A polar glutamine stood beside a patch of leucine and valine side chains on the helical surface of the target, a peptidylprolyl isomerase from Gammaproteobacteria. The binder set against this site was a nanobody, numbered here sequentially along its chain. Nothing was measured in the laboratory: every structure and every outcome was a computed prediction.

Target sequence: MNSTDKAHQLHLGIAEQGKVLALAGRHADALQHYQEALRMAVSSRAPEVFFRHYTQCVMESLELSGELDSVLRYCNEAEAHYARLDSPLPLVARDRAENLQRRGCIQLRQGQLADALASLQQAIALVQPPELPLARALVGWAARGLSIGERQLRDAQQRHAYFIVRKGLVEPKRAIPLPPERLRSAHAASLV

Starting nanobody: QVQLQESGGGLVQPGGSLRLSCAASGDIFGLLFMGWYRQSPGKQRELVATIFNVLPPKHVYSVKGRFTISRENAKNAWYLQMNSLKPEDTGVYYCHAKEDFGQRSWGQGTQVTVSS

Backbone model:
Amino acid sequence: MNSTDKAHQLHLGIAEQGKVLALAGRHADALQHYQEALRMAVSSRAPEVFFRHYTQCVMESLELSGELDSVLRYCNEAEAHYARLDSPLPLVARDRAENLQRRGCIQLRQGQLADALASLQQAIALVQPPELPLARALVGWAARGLSIGERQLRDAQQRHAYFIVRKGLVEPKRAIPLPPERLRSAHAASLV
Amino acid sequence: QVQLQESGGGLVQPGGSLRLSCAASGDIFGLLFMGWYRQSPGKQRELVATIFNVLPPKHVYSVKGRFTISRENAKNAWYLQMNSLKPEDTGVYYCHAKEDFGQRSWGQGTQVTVSS
Repeated sequence: MNSTDKAHQLHLGIAEQGKVLALAGRHADALQHYQEALRMAVSSRAPEVFFRHYTQCVMESLELSGELDSVLRYCNEAEAHYARLDSPLPLVARDRAENLQRRGCIQLRQGQLADALASLQQAIALVQPPELPLARALVGWAARGLSIGERQLRDAQQRHAYFIVRKGLVEPKRAIPLPPERLRSAHAASLV
Repeated sequence: QVQLQESGGGLVQPGGSLRLSCAASGDIFGLLFMGWYRQSPGKQRELVATIFNVLPPKHVYSVKGRFTISRENAKNAWYLQMNSLKPEDTGVYYCHAKEDFGQRSWGQGTQVTVSS
């Protein structure tokens, strides 16, 4: 196995441990694993698909652990970037729409219904049916005057496969946990 | 296009401190993953510290407790505070950003020399 293949196996395994931890509700530990996987993917010049995948895992754990302001800031910065870029490429339009859908979900969790609907409607406008079934369902509920609480949002997100970290897609036997001393060392540097 | 400019290097005695700055121009979103690398004489470029925009900083063990990476969101800038400098910290320090769509940006580097 050459060094490139070994590096890919390592960041994949570390991220897989992050997913195991996220499924167990241990999002702080999951985020530390995703952070290391991201570092390794960047350092080894892994294909962009891995960076994008691990970034999505980070955003999901931040959302599910209640770090909503951090996710909202990310979404706002990304939307400003996409608006300036104004790219005609379909991949960019989809990334922009998915970011707006994420922003809408965060705004719903924060009780910002009007802002959330604006974000979700902007997302829908960037794509064609049947893309973004979650955003379309949420807008439809609001148009009928229905309340969108935490349970309703979570059920809709699950129904439409909004989260990519799911039981059945995670392979625990491939997971590579970080040593506890590395985790404490990273936390200690941040805390001191 | 994102362009990176380092500053703050120089000559310093062992035990001294320096603060390196990296100023970014262009679209800051492409700086989601930022880092400081260094290249010591006769050695390969090595990672010193990184920051992913929404996560706590990560430092390489050998500089842990002495160096701190930070970001100033309002100024599109980030910093490497280097304390308790040792002769082995001598080298050229580069800031690095991973941009959108796989692009990478490097600064031109700033020399740090730790000697009597």

The glutamine was target Q35. The nanobody's CDR2 lay against it and the neighbouring hydrophobic patch, CDR1 reached toward target H81, and CDR3 approached target E48. Each mutant was compared with the incumbent, the best design up to that point.

## Mutant 1

After F29L+L55D+D100S, the binder showed a large loss in predicted affinity. In the incumbent, F29 of CDR1 had rested against target Y74, E77, A78 and H81, L55 of CDR2 against target L31, Q35 and V58, and D100 of CDR3 had hydrogen-bonded to target H81. The mutant could not be placed reliably. A carboxylate in the hydrophobic patch was one plausible cause.

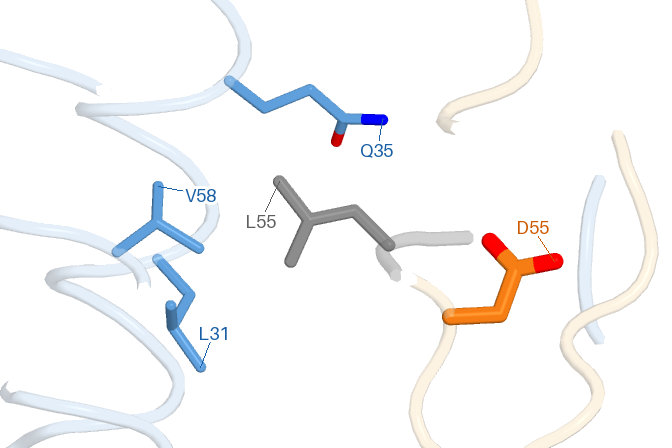
L55D overlaid on the earlier pose near target L31, Q35 and V58, with the old side chain gray, the new one orange and target residues blue. Only one of the repeated predictions is pictured each time, with dashes for its possible hydrogen bonds; the discussion ignores those that don't recur across predictions.

## Mutant 2

Owing to L55Q+K58R+D100H, the modelled complex weakened greatly, and its arrangement became uncertain. Arginine kept the charge with which binder K58 had paired with target E36, and histidine removed an acid from near target E48. Neither compensated for whatever was lost, perhaps the nonpolar surface of binder L55.

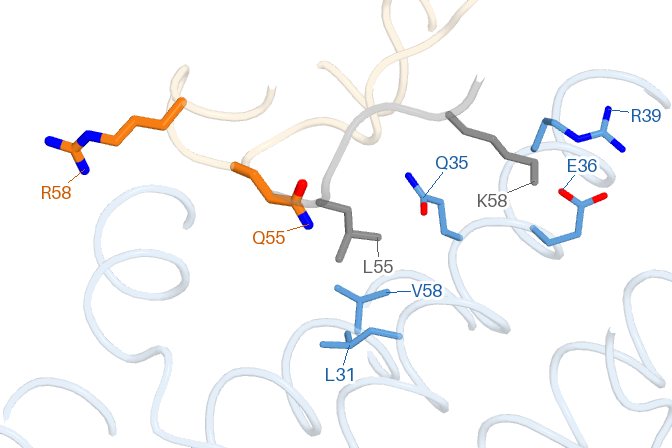
L55Q+K58R overlaid on the earlier pose near target L31, Q35, E36, R39 and V58.

## Mutant 3

Predicted binding after F29V+L32V+P56S deteriorated sharply, leaving no dependable pose. The valines shrank both the main aromatic contact of CDR1 and binder L32, which had only grazed target Y74. Serine may have loosened CDR2, where the backbone of P56 had hydrogen-bonded to target Q35.

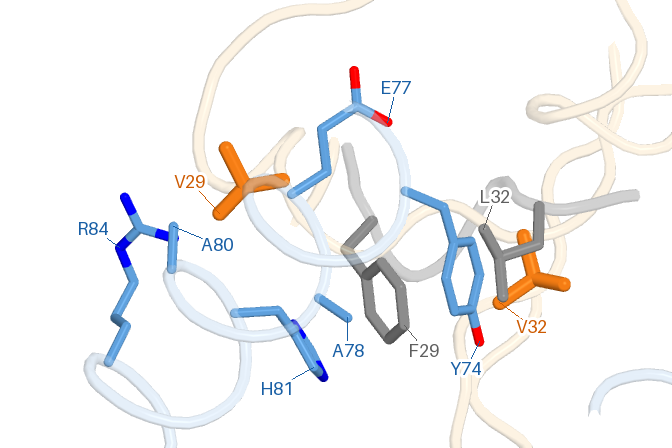
F29V+L32V near target Y74, E77, A78, A80, H81 and R84.

## Mutant 4

In the F101M mutant, predicted binding was about as strong as in the incumbent, which stayed in place. The CDR3 phenylalanine had leaned on target V92, whereas methionine merely brushed target E48. The original ring contact apparently contributed little.

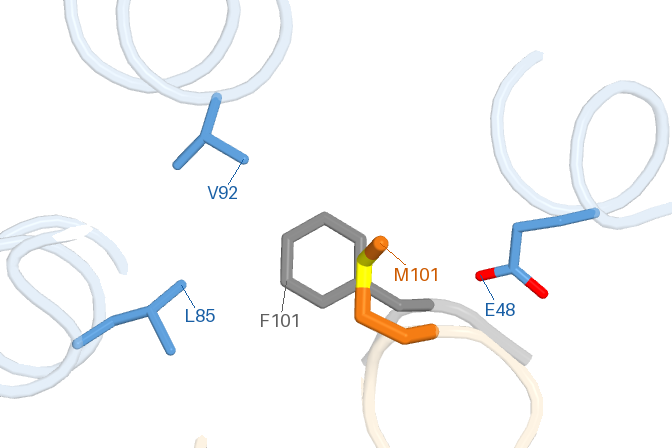
F101M near target E48, L85 and V92.

## Mutant 5

After G102P, the binder lost predicted affinity. The backbone of this CDR3 glycine had hydrogen-bonded to target E48; proline made no lasting contact, and the nanobody shifted. Proline lacks an amide hydrogen and restricts the backbone, and either property could have cost the bond.

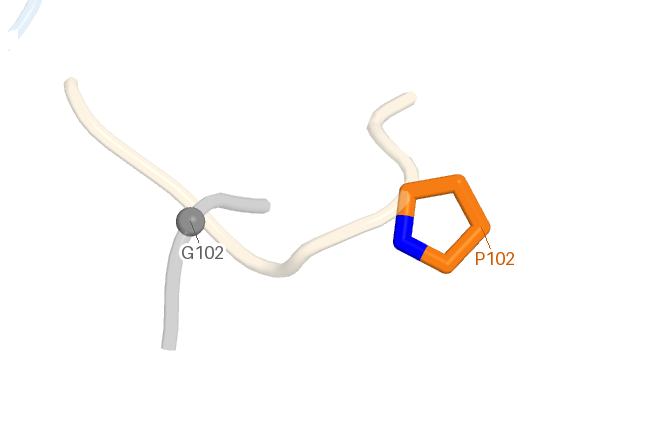
G102P, with the old binder overlaid on the new pose and no target residue near enough to draw.

## Mutant 6

Owing to P56L, the complex was predicted to weaken. The backbone hydrogen bond to target Q35 disappeared, and leucine found no stable partner. As the nanobody moved, its F33 left target L38 and R39, although its F52 reached R39. Proline had probably helped to hold CDR2 in shape.

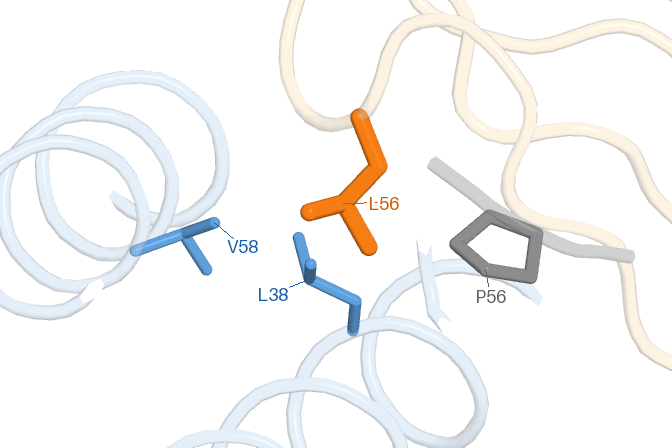
P56L near target L38 and V58, with the old binder overlaid on the new pose.

## Mutant 7

Modelled binding after N53Q+F101L+G102Y deteriorated severely, and no trustworthy structure emerged. The substitutions lengthened binder N53, which had hydrogen-bonded to target E77, removed the ring beside target V92, and put bulk at the glycine next to target E48. Since methionine had been tolerated at binder position 101, the other substitutions were likelier causes.

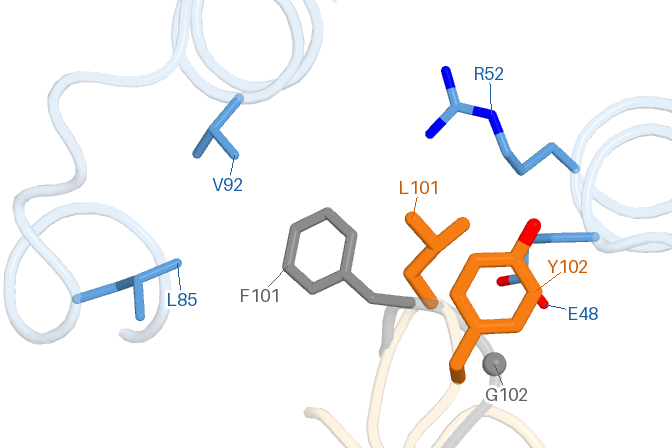
F101L+G102Y overlaid on the earlier pose near target E48, R52, L85 and V92.

## Mutant 8

In the D27I+P56L+D100Y mutant, the predicted association was far weaker than in the incumbent. Isoleucine in CDR1 gave up the hydrogen bond of D27 to target H81 and its salt bridge to target R84. Binder L56 again found no partner, while Y100 settled against target Y74 in a shifted pose. With P56L already unfavorable alone, the result said little about the tyrosine.

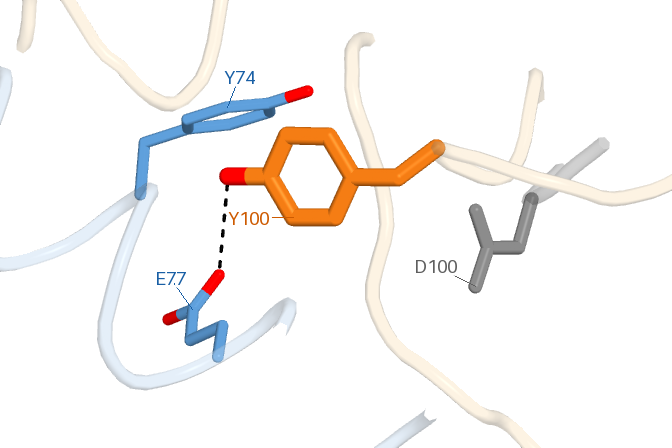
D100Y near target Y74 and E77, with the old binder overlaid on the new pose.

## Mutant 9

After N53K+D100Y+F101Y, the binder gained predicted affinity and became the incumbent, carrying all three substitutions forward. Binder K53 replaced a hydrogen bond to target E77 with a salt bridge. Y100 lay against target R52, replacing an acid that had sat near target E48. Y101 kept target V92, added contact with Y82 and hydrogen-bonded to D95. The pose changed, moving binder P56 toward target L62, E67 and S70 and drawing binder L55 away from target L31 and V58. Better charge matching and aromatic contact probably helped, but no substitution could be credited alone.

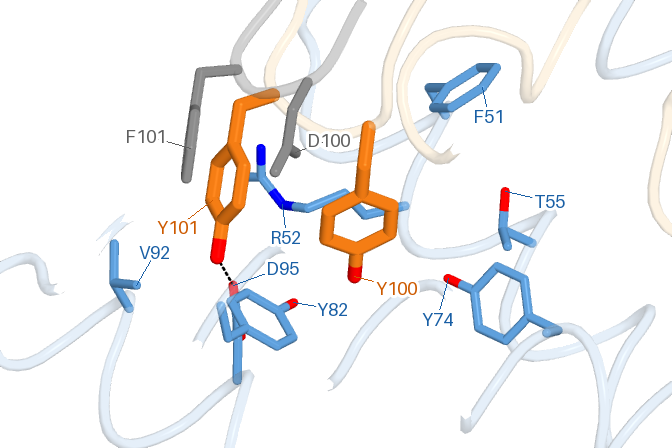
F101Y+D100Y near target F51, R52, T55, Y74, Y82, V92 and D95.

## Mutant 10

Owing to I28G+L55K+K98M, the modelled complex weakened markedly. Glycine lost the contact of binder I28 with target E77, and K55 only skimmed target Q35. In CDR3, M98 still met target V42 but lacked the lysine's contact with F51 and its salt bridge to E48, a loss that may have mattered considerably.

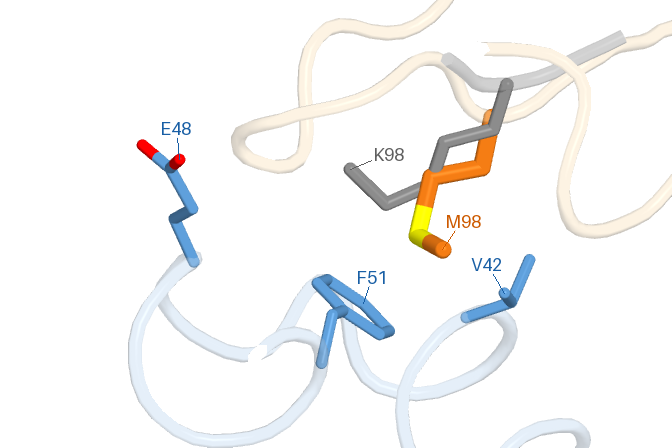
K98M near target V42, E48 and F51.

## Mutant 11

Predicted binding after Y100F deteriorated. Without its hydroxyl, the ring left target R52 for target Y74, A78, H81 and Y82, while binder F29 lost its hold on A78 and H81. The hydroxyl seemed to keep the ring near the arginine and away from the surface used by CDR1.

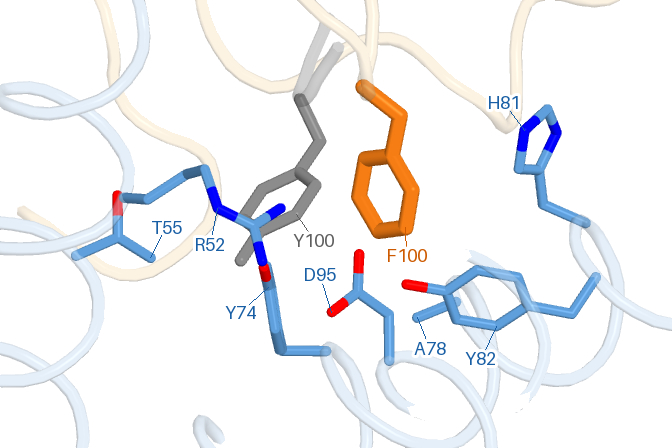
Y100F near target R52, T55, Y74, A78, H81, Y82 and D95.

## Mutant 12

In the F52N+L55G+R104E mutant, binding was computed to be weaker than in the incumbent. Binder F52 had covered target L38, T55 and V58; asparagine lay against target Q35 instead, and G55 offered only glancing contact. In CDR3, E104 lost the arginine's hydrogen bond to the backbone of target V42 and formed no steady pair with target R45, despite their opposite charges. The pose shifted, plausibly because CDR2 had lost so much hydrophobic surface.

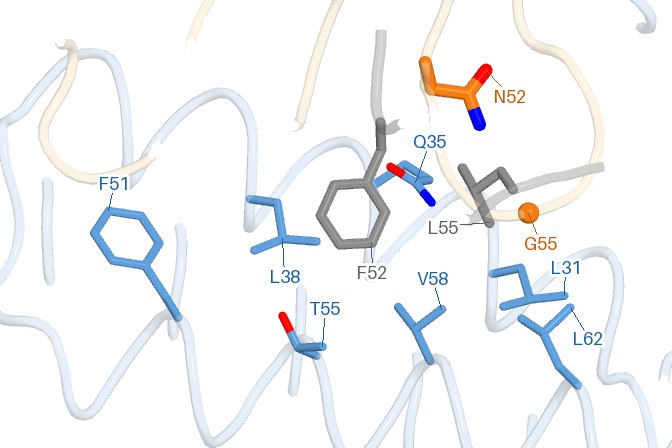
F52N+L55G near target L31, Q35, L38, F51, T55, V58 and L62.

## Mutant 13

After H96P+Y100W+R104E, the binder showed a loss in predicted affinity. Tryptophan preserved the contact with target R52, but P96 lost the histidine's faint contact with target V42, and E104 again went unpaired. The nanobody moved, perhaps because proline distorted the base of CDR3 or because the arginine's hydrogen bond was missing.

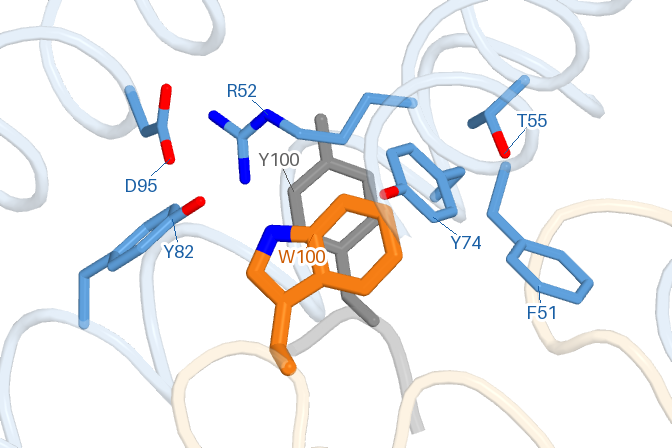
Y100W near target F51, R52, T55, Y74, Y82 and D95.

## Mutant 14

Owing to F29V+G102S+R104K, the complex was predicted to weaken substantially. Binder K104 retained the hydrogen bond to target V42, so suspicion fell on the other substitutions. V29 met target E77 and R84 instead of Y74, A78 and H81, and S102 lost the glycine's slight contact with target E48. In the altered pose, binder P56 left target L62, E67 and S70.

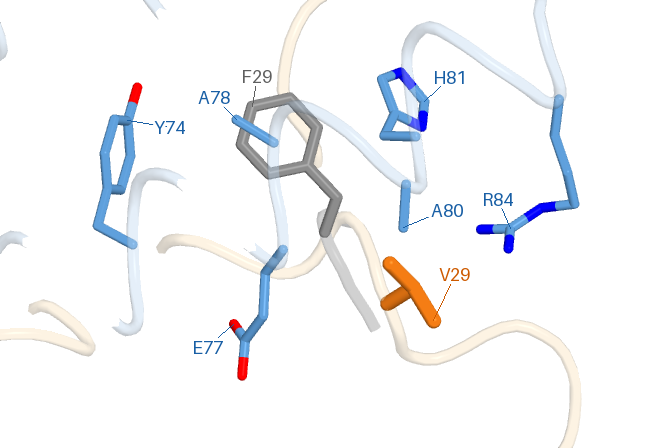
F29V near target Y74, E77, A78, A80, H81 and R84.

## Mutant 15

Modelled binding after F52S deteriorated greatly. Serine hydrogen-bonded to target Q35 but abandoned target L38, T55 and V58. The nanobody shifted, and its F33 lost target F51. This isolated substitution suggested that a polar bond could not replace a large ring on the hydrophobic patch.

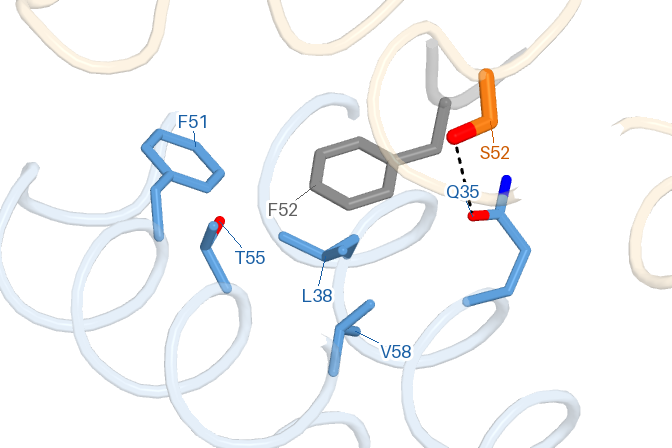
F52S near target Q35, L38, F51, T55 and V58.

## Mutant 16

In the L55F mutant, predicted binding was stronger than in the incumbent, and the substitution was kept. Leucine had rested only against target Q35, whereas phenylalanine also reached target L38 and V58. The pose adjusted, bringing framework L47 onto target V42 and S43 while binder F33 left target L38 and R39. The larger ring probably covered the hydrophobic patch more completely.

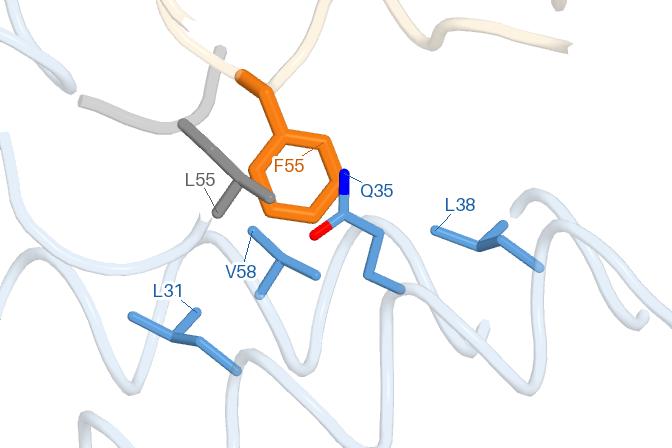
L55F near target L31, Q35, L38 and V58.

## What the target favored

The best design overall carried N53K+L55F+D100Y+F101Y. Its interface was modelled with confidence, and it was predicted to bind far better than the starting nanobody.

Final nanobody: QVQLQESGGGLVQPGGSLRLSCAASGDIFGLLFMGWYRQSPGKQRELVATIFKVFPPKHVYSVKGRFTISRENAKNAWYLQMNSLKPEDTGVYYCHAKEYYGQRSWGQGTQVTVSS

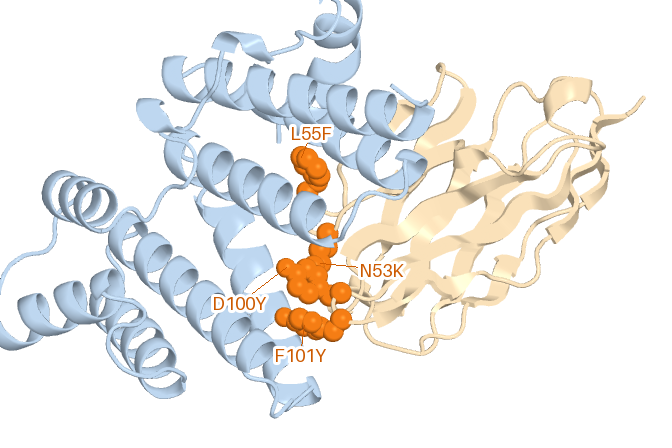
The final complex, with the target pale blue, the binder pale orange and side chains differing from the start as orange spheres.

The predictions favored large hydrophobic side chains in CDR2. Binder F52, V54 and F55 together covered the surface around target L38, F51 and V58, with single substitutions supporting phenylalanine at both 52 and 55. In CDR3, they favored tyrosine at 100, hydrogen-bonded to target R52 in the final model. Tyrosine at 101, hydrogen-bonded to target Y82 and D95, also suited the site, although it was never tested alone.

Support was less direct for binder D27 beside target H81, an aromatic F29, K98 paired with target E48, and a long basic side chain at 104 reaching the backbone of target V42. Binder K53 ended against target Y74, so its earlier salt bridge did not appear essential.

The predictions argued against small polar residues at binder position 52, removal of the Y100 hydroxyl, and replacement of P56 or G102, whose backbone preferences probably shaped their loops. Polar, charged or glycine replacements at 55 and an acid at 104 also looked best avoided, though they appeared only in combinations.